Client: The target is a DUF3757 domain-containing protein.

Target sequence: MRRGRTLTFLFLAAACLAGMPARAADEDEAPEWSCVPGRYQLIGRHPDSPTTYAGTARIERVGRQLRLTRVVGGRKSQVFGVVRRADPGEAWVLHFKWGDKQPMEMVCVIGTDLDNYARLTCHWGKAGNPHAQPGMEAYFAQEPWDPVKP

Starting minibinder sequence: HKKEMSMAELINFFQQFVKDQRAEAAASGNEKSKKRFEEILKKLEKLKKTPAEEQDEILFKLVKEFMKELQ

Predicted starting complex, target first:
């Protein structure tokens, strides 16, 4: 007549808890950086100085980073930065760092006007913020960003 | 890092830059640019007296006007 099945598989499938994937990366929660790539006019002032300057810039997405290319006084420079939360204010900011022997940084608040022109307002200087008057830069987008074609 | 440039700071910052450019135009004998920068400076003084909620849009237009003159 018939026979029964005897063996029960006792091996635990532990992967379910460890395998529940995060669906989104942190950059997917930062919609303001979608409006940031583009060409800019910029004005600036050096830390602890009345000296001002003007130039142009381009911001490009490079992987998870932003590449800022500036042209000031005919000189080109490039720095890399990220979009992050300004804790605890929850504002999104751009944070650029550069310099080997003298670490430098710039932190920019991201804004837009009603016509979708991005504006970045920034303070910059030596890391650790030792300046009585930080450097300032303001960036004004040359063209509006298009939410349909980011 | 929560420090942002206030609208008043940005207006004063831009005004100082326009004053510097006017001085450079005057020193080089560029009367057209000097006069144009003087007009922008007058608009910036008026902007300081404009309601705060309107200042951002007006400042943006003045920056575009100024950068066009630099070209």
């Amino acid at each position: 007549m018939r026979r029964g099945r005897t063996l029960t598989f006792l091996f635990l499938a532990a992967a379910c808890l460890a395998g529940m994937p995060a669906r989104a990366a942190d950059e997917d929660e930062a919609p303001e950086w979608s409006c940031v790539p583009g060409r800019y006019q910029l004005i600036g002032r050096h830390p602890d100085s009345p000296t001002t300057y003007a130039g142009t810039a381009r911001i490009e997405r490079v992987g998870r980073q932003l590449r800022l290319t500036r042209v000031v006084g005919g000189r080109k420079s490039q720095v890399f930065g990220v979009v992050r939360r300004a804790d605890p204010g929850e504002a999104w900011v751009l944070h650029f760092k550069w310099g080997d022997k003298q670490p430098m940084e710039m932190v920019c608040v991201i804004g837009t006007d009603l016509d979708n022109y991005a504006r970045l307002t920034c303070h910059w200087g030596k890391a650790g913020n030792p300046h009585a008057q930080p450097g300032m830069e303001a960036y004004f987008a040359q063209e509006p960003w298009d939410p349909v074609k980011p | 890092h929560k420090k942002e440039m206030s609208m008043a700071e940005l207006i004063n910052f831009f005004q100082q830059f326009v004053k510097d450019q006017r001085a450079e135009a005057a020193a080089s004998g560029n009367e057209k640019s000097k006069k144009r920068f003087e007009e922008i400076l007058k608009k910036l003084e008026k902007l300081k007296k404009t309601p705060a909620e309107e200042q951002d849009e007006i400042l943006f237009k003045l920056v575009k006007e100024f950068m066009k003159e630099l070209q």

Consultant: All structures and binding effects discussed here are model predictions, not experimental findings.

Client: The first step is F17Y in the binder. Is that a predicted gain, loss or neutral change for binding?

Consultant: Neutral. Phe17, in the binder's first helix, lies against the target's Ile43, Thr52, Tyr53 and Ala54. Tyrosine keeps all of these except Thr52, and its added hydroxyl appears to bring nothing useful. The starting design remains the current lead.

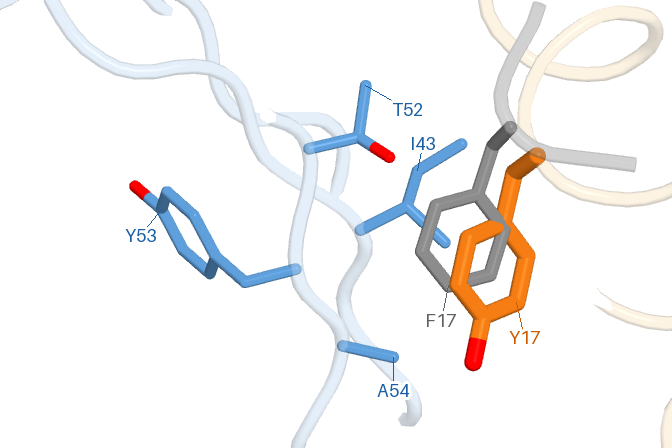
F17Y beside target Ile43, Thr52, Tyr53 and Ala54, with the old side chain gray, the new one orange and target residues blue. Here and below, any dashes link polar atoms that lie close in one sampled model; the text follows the consensus of the predictions, so the two can differ.

Client: Is H1Q expected to outperform the current lead at binding?

Consultant: No, they perform alike in the predictions. His1, at the tip of the binder's opening loop, has no lasting contact with the target. Glutamine only grazes target Ala86 and Asp87, probably too lightly to matter.

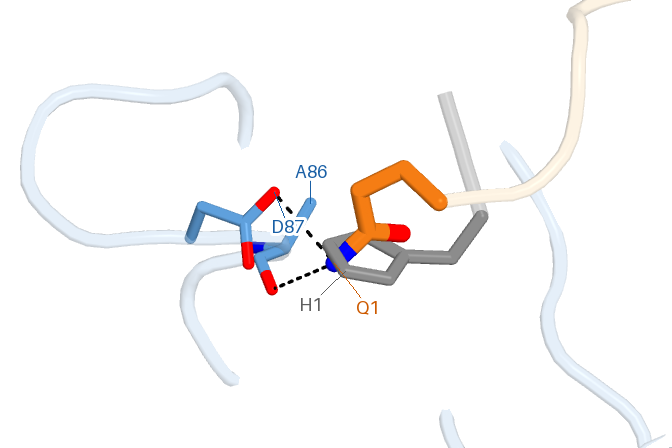
H1Q near target Ala86 and Asp87, with the old binder laid onto the new pose.

Client: Would F60I be predicted to bind less well than the current lead?

Consultant: No, about as well. Phe60, in the binder's third helix, rests on target Tyr117 and Phe140, whereas isoleucine just brushes Phe140. Giving up that aromatic packing has no clear cost, which suggests the ring contributes little here. The substitution is not kept.

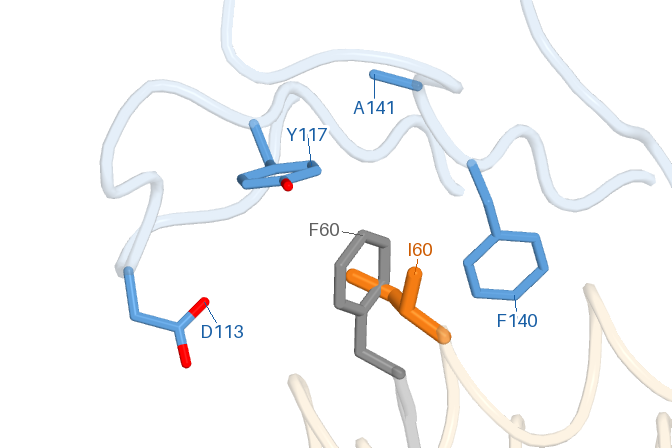
F60I with target Asp113, Tyr117, Phe140 and Ala141.

Client: How would you label F13E for predicted binding: gain, loss or neutral?

Consultant: Loss. Phe13, in the binder's first helix, covers Ile43, Gly44, Arg45, Met136 and Ala138 on the target's strands. The glutamate variant has no reliable modelled pose, so its contacts are unknown. A likely explanation is the cost of burying a charge on a largely nonpolar patch, even with target Arg45 nearby.

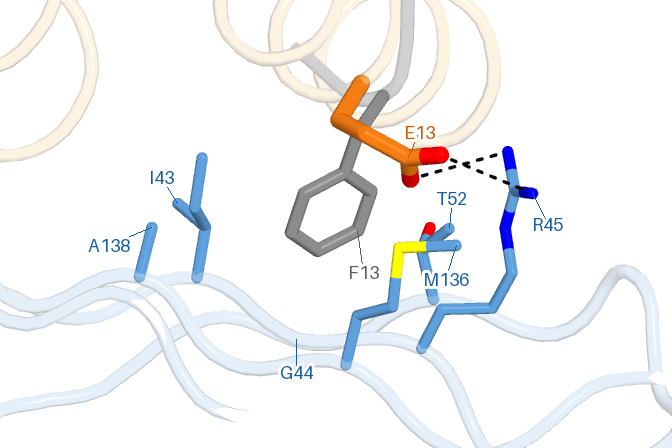
F13E with target Ile43, Gly44, Arg45, Met136 and Ala138.

Client: Does L10A beat the current lead in modelled binding?

Consultant: No, it underperforms. Leu10, also in the binder's first helix, sits against target Arg119, Thr121 and Phe140. With alanine, the binder cannot be placed with confidence. I infer that a methyl group is too short to fill the space leucine occupies.

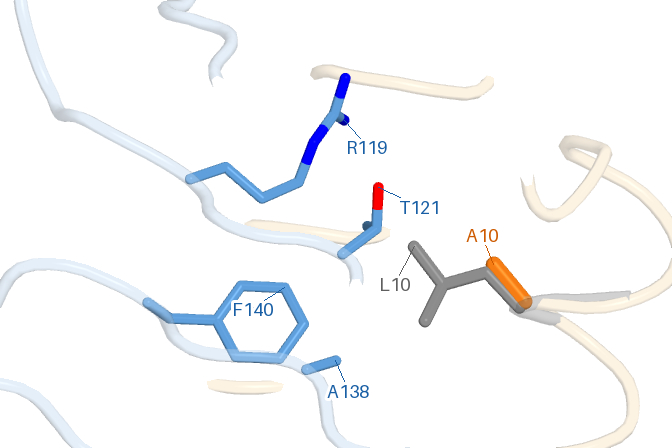
L10A laid onto the earlier design's pose, with target Arg119, Thr121, Ala138 and Phe140.

Client: Would you expect K3R to weaken binding?

Consultant: No, it is predicted to bind about as well. Lys3, in the binder's opening loop, only skims target His123. Arginine keeps the positive charge and makes similarly faint contact with target His123 and Val109. The current lead stays.

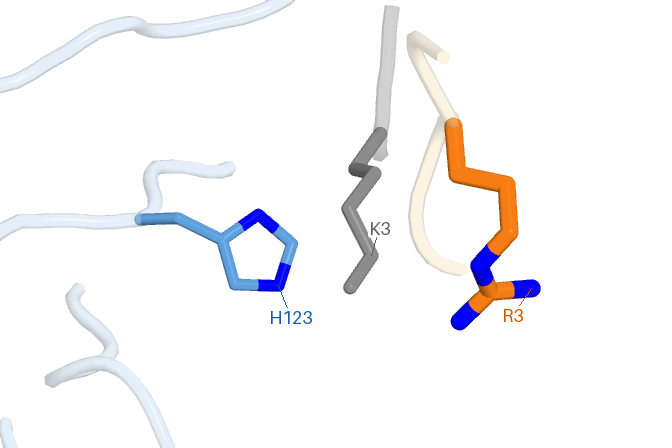
K3R beside target His123.

Client: Is F13W a computed gain, a loss or neutral?

Consultant: A loss. The binder's Phe13 fits over target Ile43, Gly44 and their neighbours, but tryptophan gives no trustworthy arrangement of the complex. Since tryptophan is also aromatic and largely nonpolar, its extra bulk is a plausible cause.

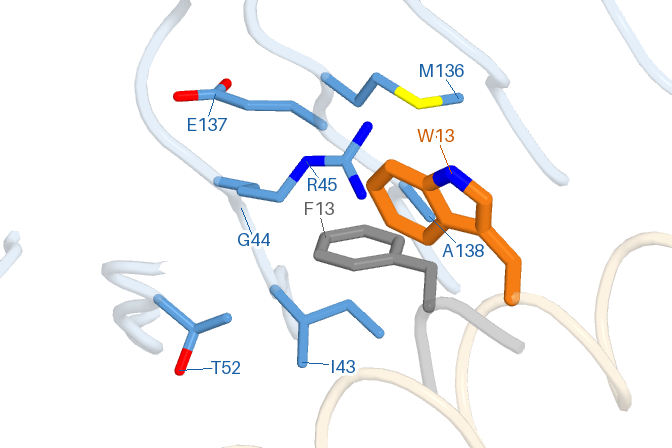
F13W with target Ile43, Gly44, Arg45, Met136, Glu137 and Ala138.

Client: Is K64G predicted to bind better than the current lead?

Consultant: No, worse. Lys64, in the binder's third helix, has only glancing contact with target Gln41 and Tyr117, and the glycine variant's placement is uncertain. Such light contacts do not explain the loss. Glycine makes a backbone more flexible, so it may destabilize the helix that presents the binder's Phe60, Val63 and Met67 to the target.

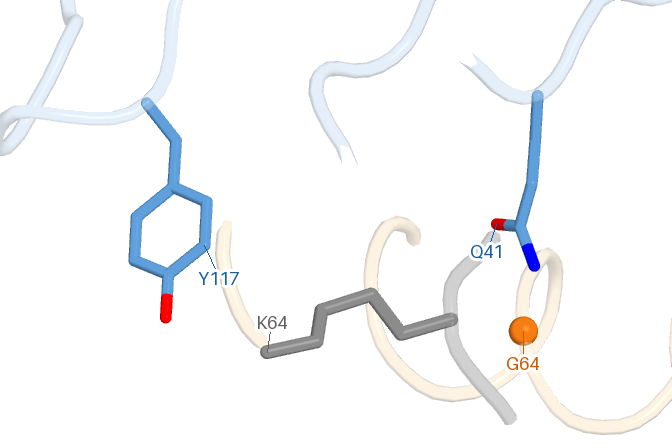
K64G beside target Gln41 and Tyr117.

Client: Would F13S bind less well in the predictions?

Consultant: Yes, less well. Serine is small and polar, and probably leaves bare much of the target surface that the binder's Phe13 covers around Ile43 and Met136. There is no dependable pose against which to check that reading.

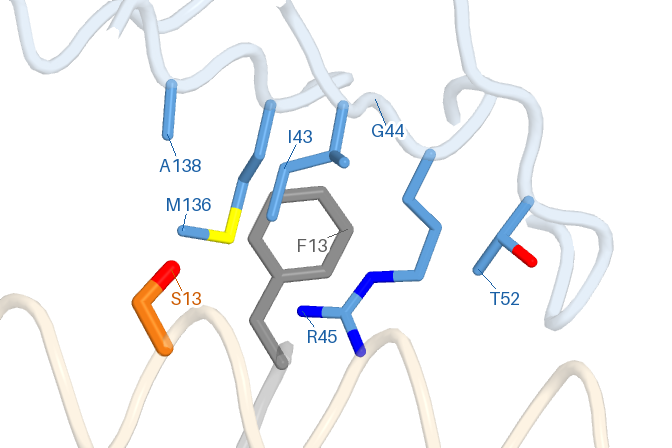
F13S with target Ile43, Gly44, Arg45, Met136 and Ala138.

Client: Gain, loss or neutral: what is the prediction for L10Y?

Consultant: Neutral. Tyrosine keeps leucine's contacts with target Arg119, Thr121 and Phe140 and also reaches Ala138. The binder shifts, and its Glu9 comes to rest on target Met136. Taken with L10A, this suggests position 10 needs some bulk and can accept more without benefit. Leu10 stays.

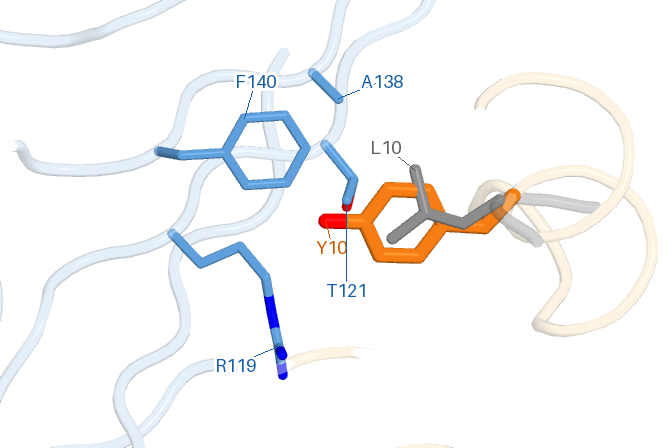
L10Y with target Arg119, Thr121, Ala138 and Phe140.

Client: Does F13Y outperform the current lead in predicted binding?

Consultant: No, it underperforms. Tyrosine adds only a hydroxyl to the ring that lies on the target's strands, yet the binder no longer has a well-defined position. The hydroxyl may lack room, or be buried without a hydrogen-bond partner. The same exchange is tolerated at binder position 17, so its cost depends on the surroundings.

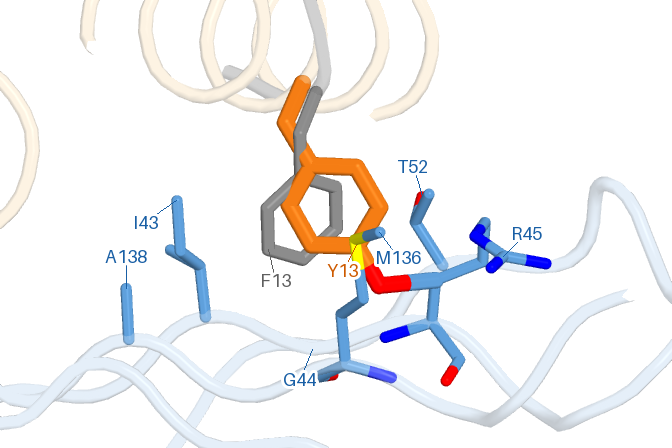
F13Y with target Ile43, Gly44, Arg45, Met136 and Ala138.

Client: Is M5R expected to bind less well than the current lead?

Consultant: No, about as well. Met5, in the binder's opening loop, leans on target Thr121 and Met136. Arginine finds no stable partner, and the binder's Glu4 also loses its contact with target Val109. These loop contacts therefore seem dispensable, though the substitution offers no reason to keep it.

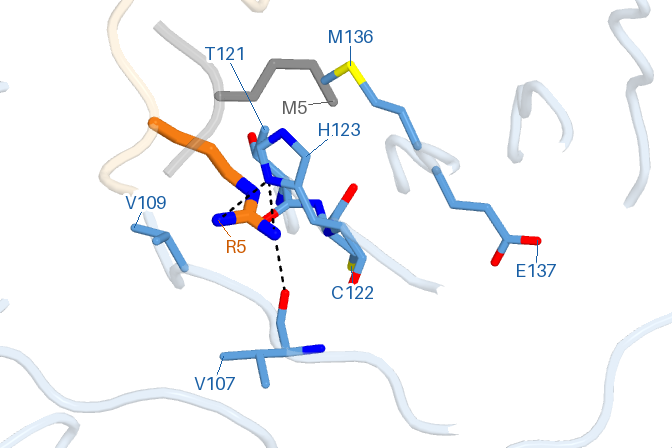
M5R with target Val109, Thr121, His123 and Met136.

Client: Which label does the prediction give F13N: gain, loss or neutral?

Consultant: Loss. A short polar amide replaces the binder's ring over target Ile43, Gly44 and Arg45, and no convincing pose emerges. As with serine and glutamate, the likely problem is a polar group where the target offers mostly nonpolar packing.

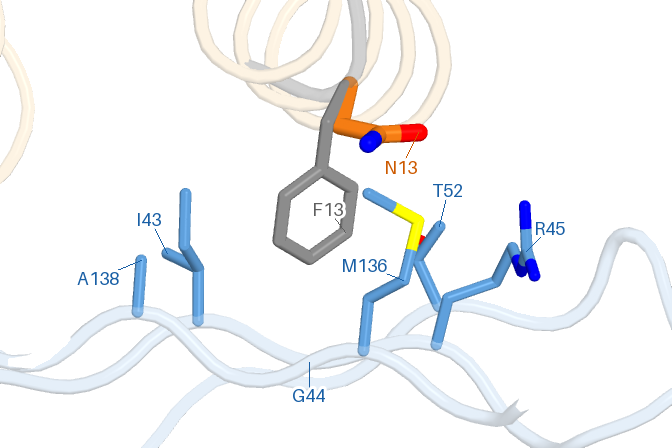
F13N laid onto the earlier design's pose, with target Ile43, Gly44, Arg45, Met136 and Ala138.

Client: Does M5S improve on the current lead's computed binding?

Consultant: No, they perform alike. Serine gives up methionine's contacts with target Thr121 and Met136, and binder Glu4 again leaves target Val109. Meanwhile, binder Glu9 gains a hydrogen bond to target His123 and contact with Met136. That could compensate, although M5R is tolerated without it. The current lead is still the starting design.

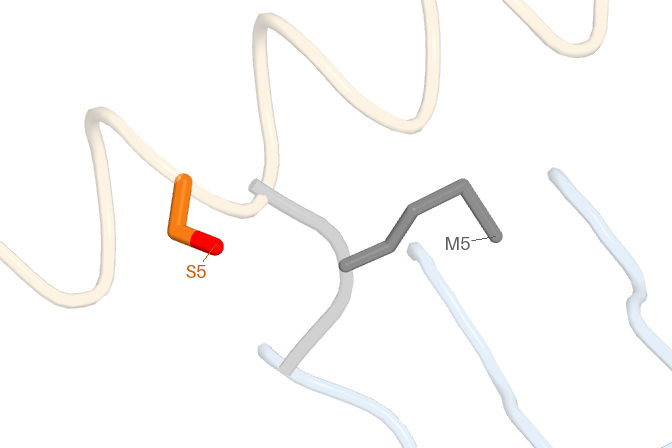
M5S with the old binder laid onto the new pose and no target residue close enough to draw.

Client: Would F60R be expected to bind less well than the current lead?

Consultant: No, it is predicted to bind better. Phenylalanine at this binder position rests on target Tyr117 and Phe140. Arginine keeps the Tyr117 contact and forms salt bridges with target Asp113 and Asp115, while binder Leu59 takes up packing against Phe140. Since isoleucine makes no clear difference here, the gain probably comes from pairing a positive charge with those acidic residues, more than from removing the ring. The F60R variant becomes the current lead.

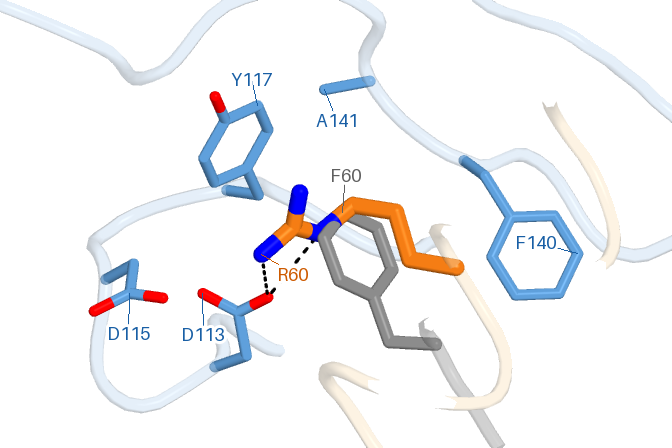
F60R with target Asp113, Asp115, Tyr117 and Phe140.

Client: On that background, is F13L a predicted gain, loss or neutral change?

Consultant: A large gain. In the current lead, the binder's Phe13 touches target Ile43, Gly44, Arg45, Thr52 and Met136. Leucine keeps Ile43, Gly44 and Arg45, and binder Gln16 now settles against target Thr52. The contacts alone do not explain so large a change. A compact nonpolar side chain may let the helix seat better on the strands, which would also fit the losses with larger or polar residues. F13L joins F60R in the current lead.

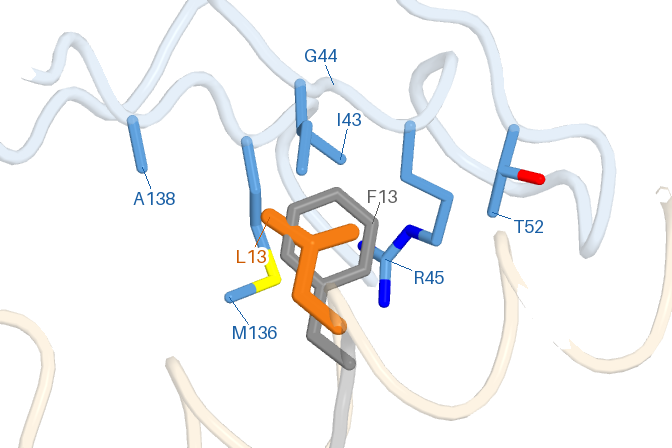
F13L with target Ile43, Gly44, Arg45, Thr52 and Met136.

Client: Is adding F17V predicted to outperform that design?

Consultant: Yes, by a wide margin. The binder's Phe17 now lies on target Thr52, Tyr53 and Ala54, whereas valine sits against Ile43 and Thr52. Elsewhere, binder Met67 gains contact with target Leu42, and binder Leu10 loses contact with target Ala138. Given that tyrosine is neutral on the earlier background, a smaller nonpolar side chain may fit this surface better than either ring. F17V is carried forward.

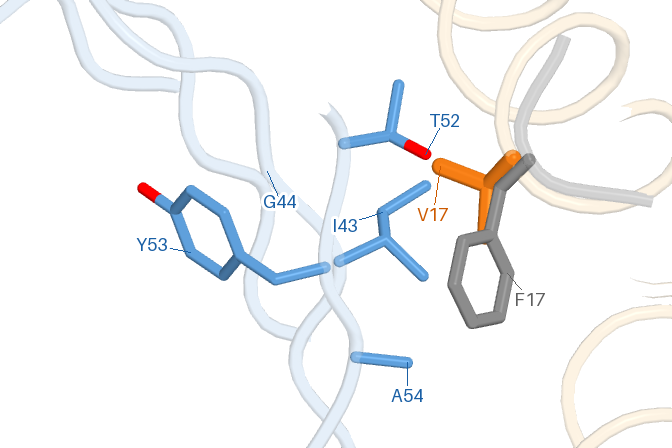
F17V with target Ile43, Gly44, Thr52, Tyr53 and Ala54.

Client: Would E4Q lower the modelled binding of the current lead?

Consultant: No, it stays about the same. Glutamate and glutamine at this binder loop position both lie against target Val109. They have similar shapes, and the charge seems unimportant for that contact. Glu4 is retained.

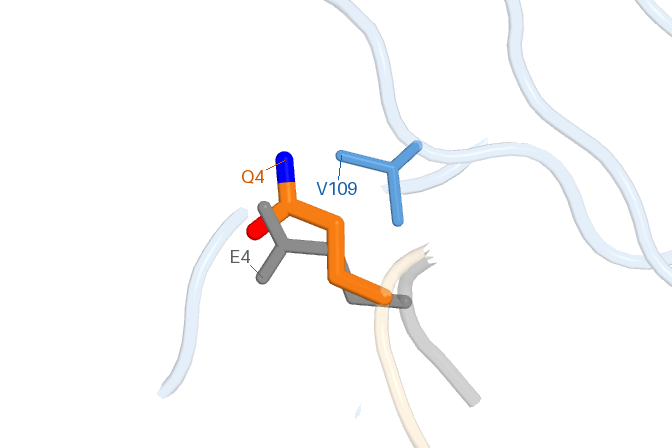
E4Q beside target Val109.

Client: Which design comes out best overall?

Consultant: The one carrying F13L, F17V and F60R. It is predicted to bind far better than the starting design, and its interface is modelled with confidence.

Final sequence: HKKEMSMAELINLFQQVVKDQRAEAAASGNEKSKKRFEEILKKLEKLKKTPAEEQDEILRKLVKEFMKELQ

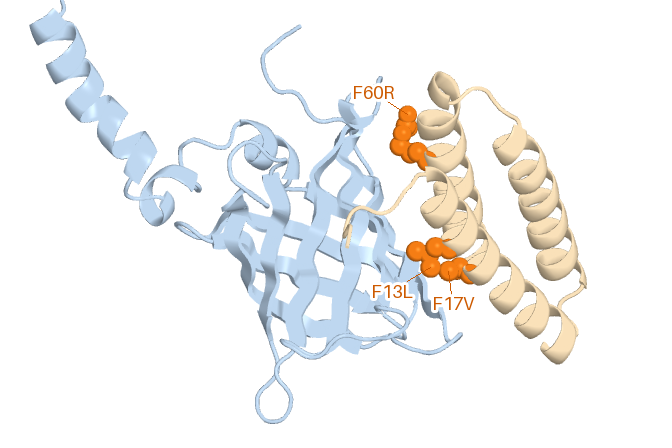
The whole final complex, with the target pale blue, the binder pale orange and the side chains changed by F13L, F17V and F60R as orange spheres.

Client: What does this target want from a binder?

Consultant: The predictions favor compact nonpolar side chains where the binder's first helix crosses the target's strands: Leu13 over target Ile43 and Gly44, and Val17 against Ile43 and Thr52. At binder position 10 they favor enough bulk to reach target Arg119, Thr121 and Phe140, which leucine or tyrosine supplies. In the third helix they favor arginine at position 60, facing target Asp113 and Asp115.

Other binder residues complete the modelled interface, though no step tests them. Phe14 lies on target Ile43, Asp20 hydrogen-bonds to target Thr52, and Asp56 forms a salt bridge with target Arg119. Leu59 and Val63 cover target Phe140, and Met67 meets target Gln41, Leu42 and Ala54.

The binder's opening loop tolerates each substitution tried without clear benefit. The predictions favor avoiding polar, charged or oversized side chains at binder position 13, alanine at position 10, and glycine within the helix at position 64.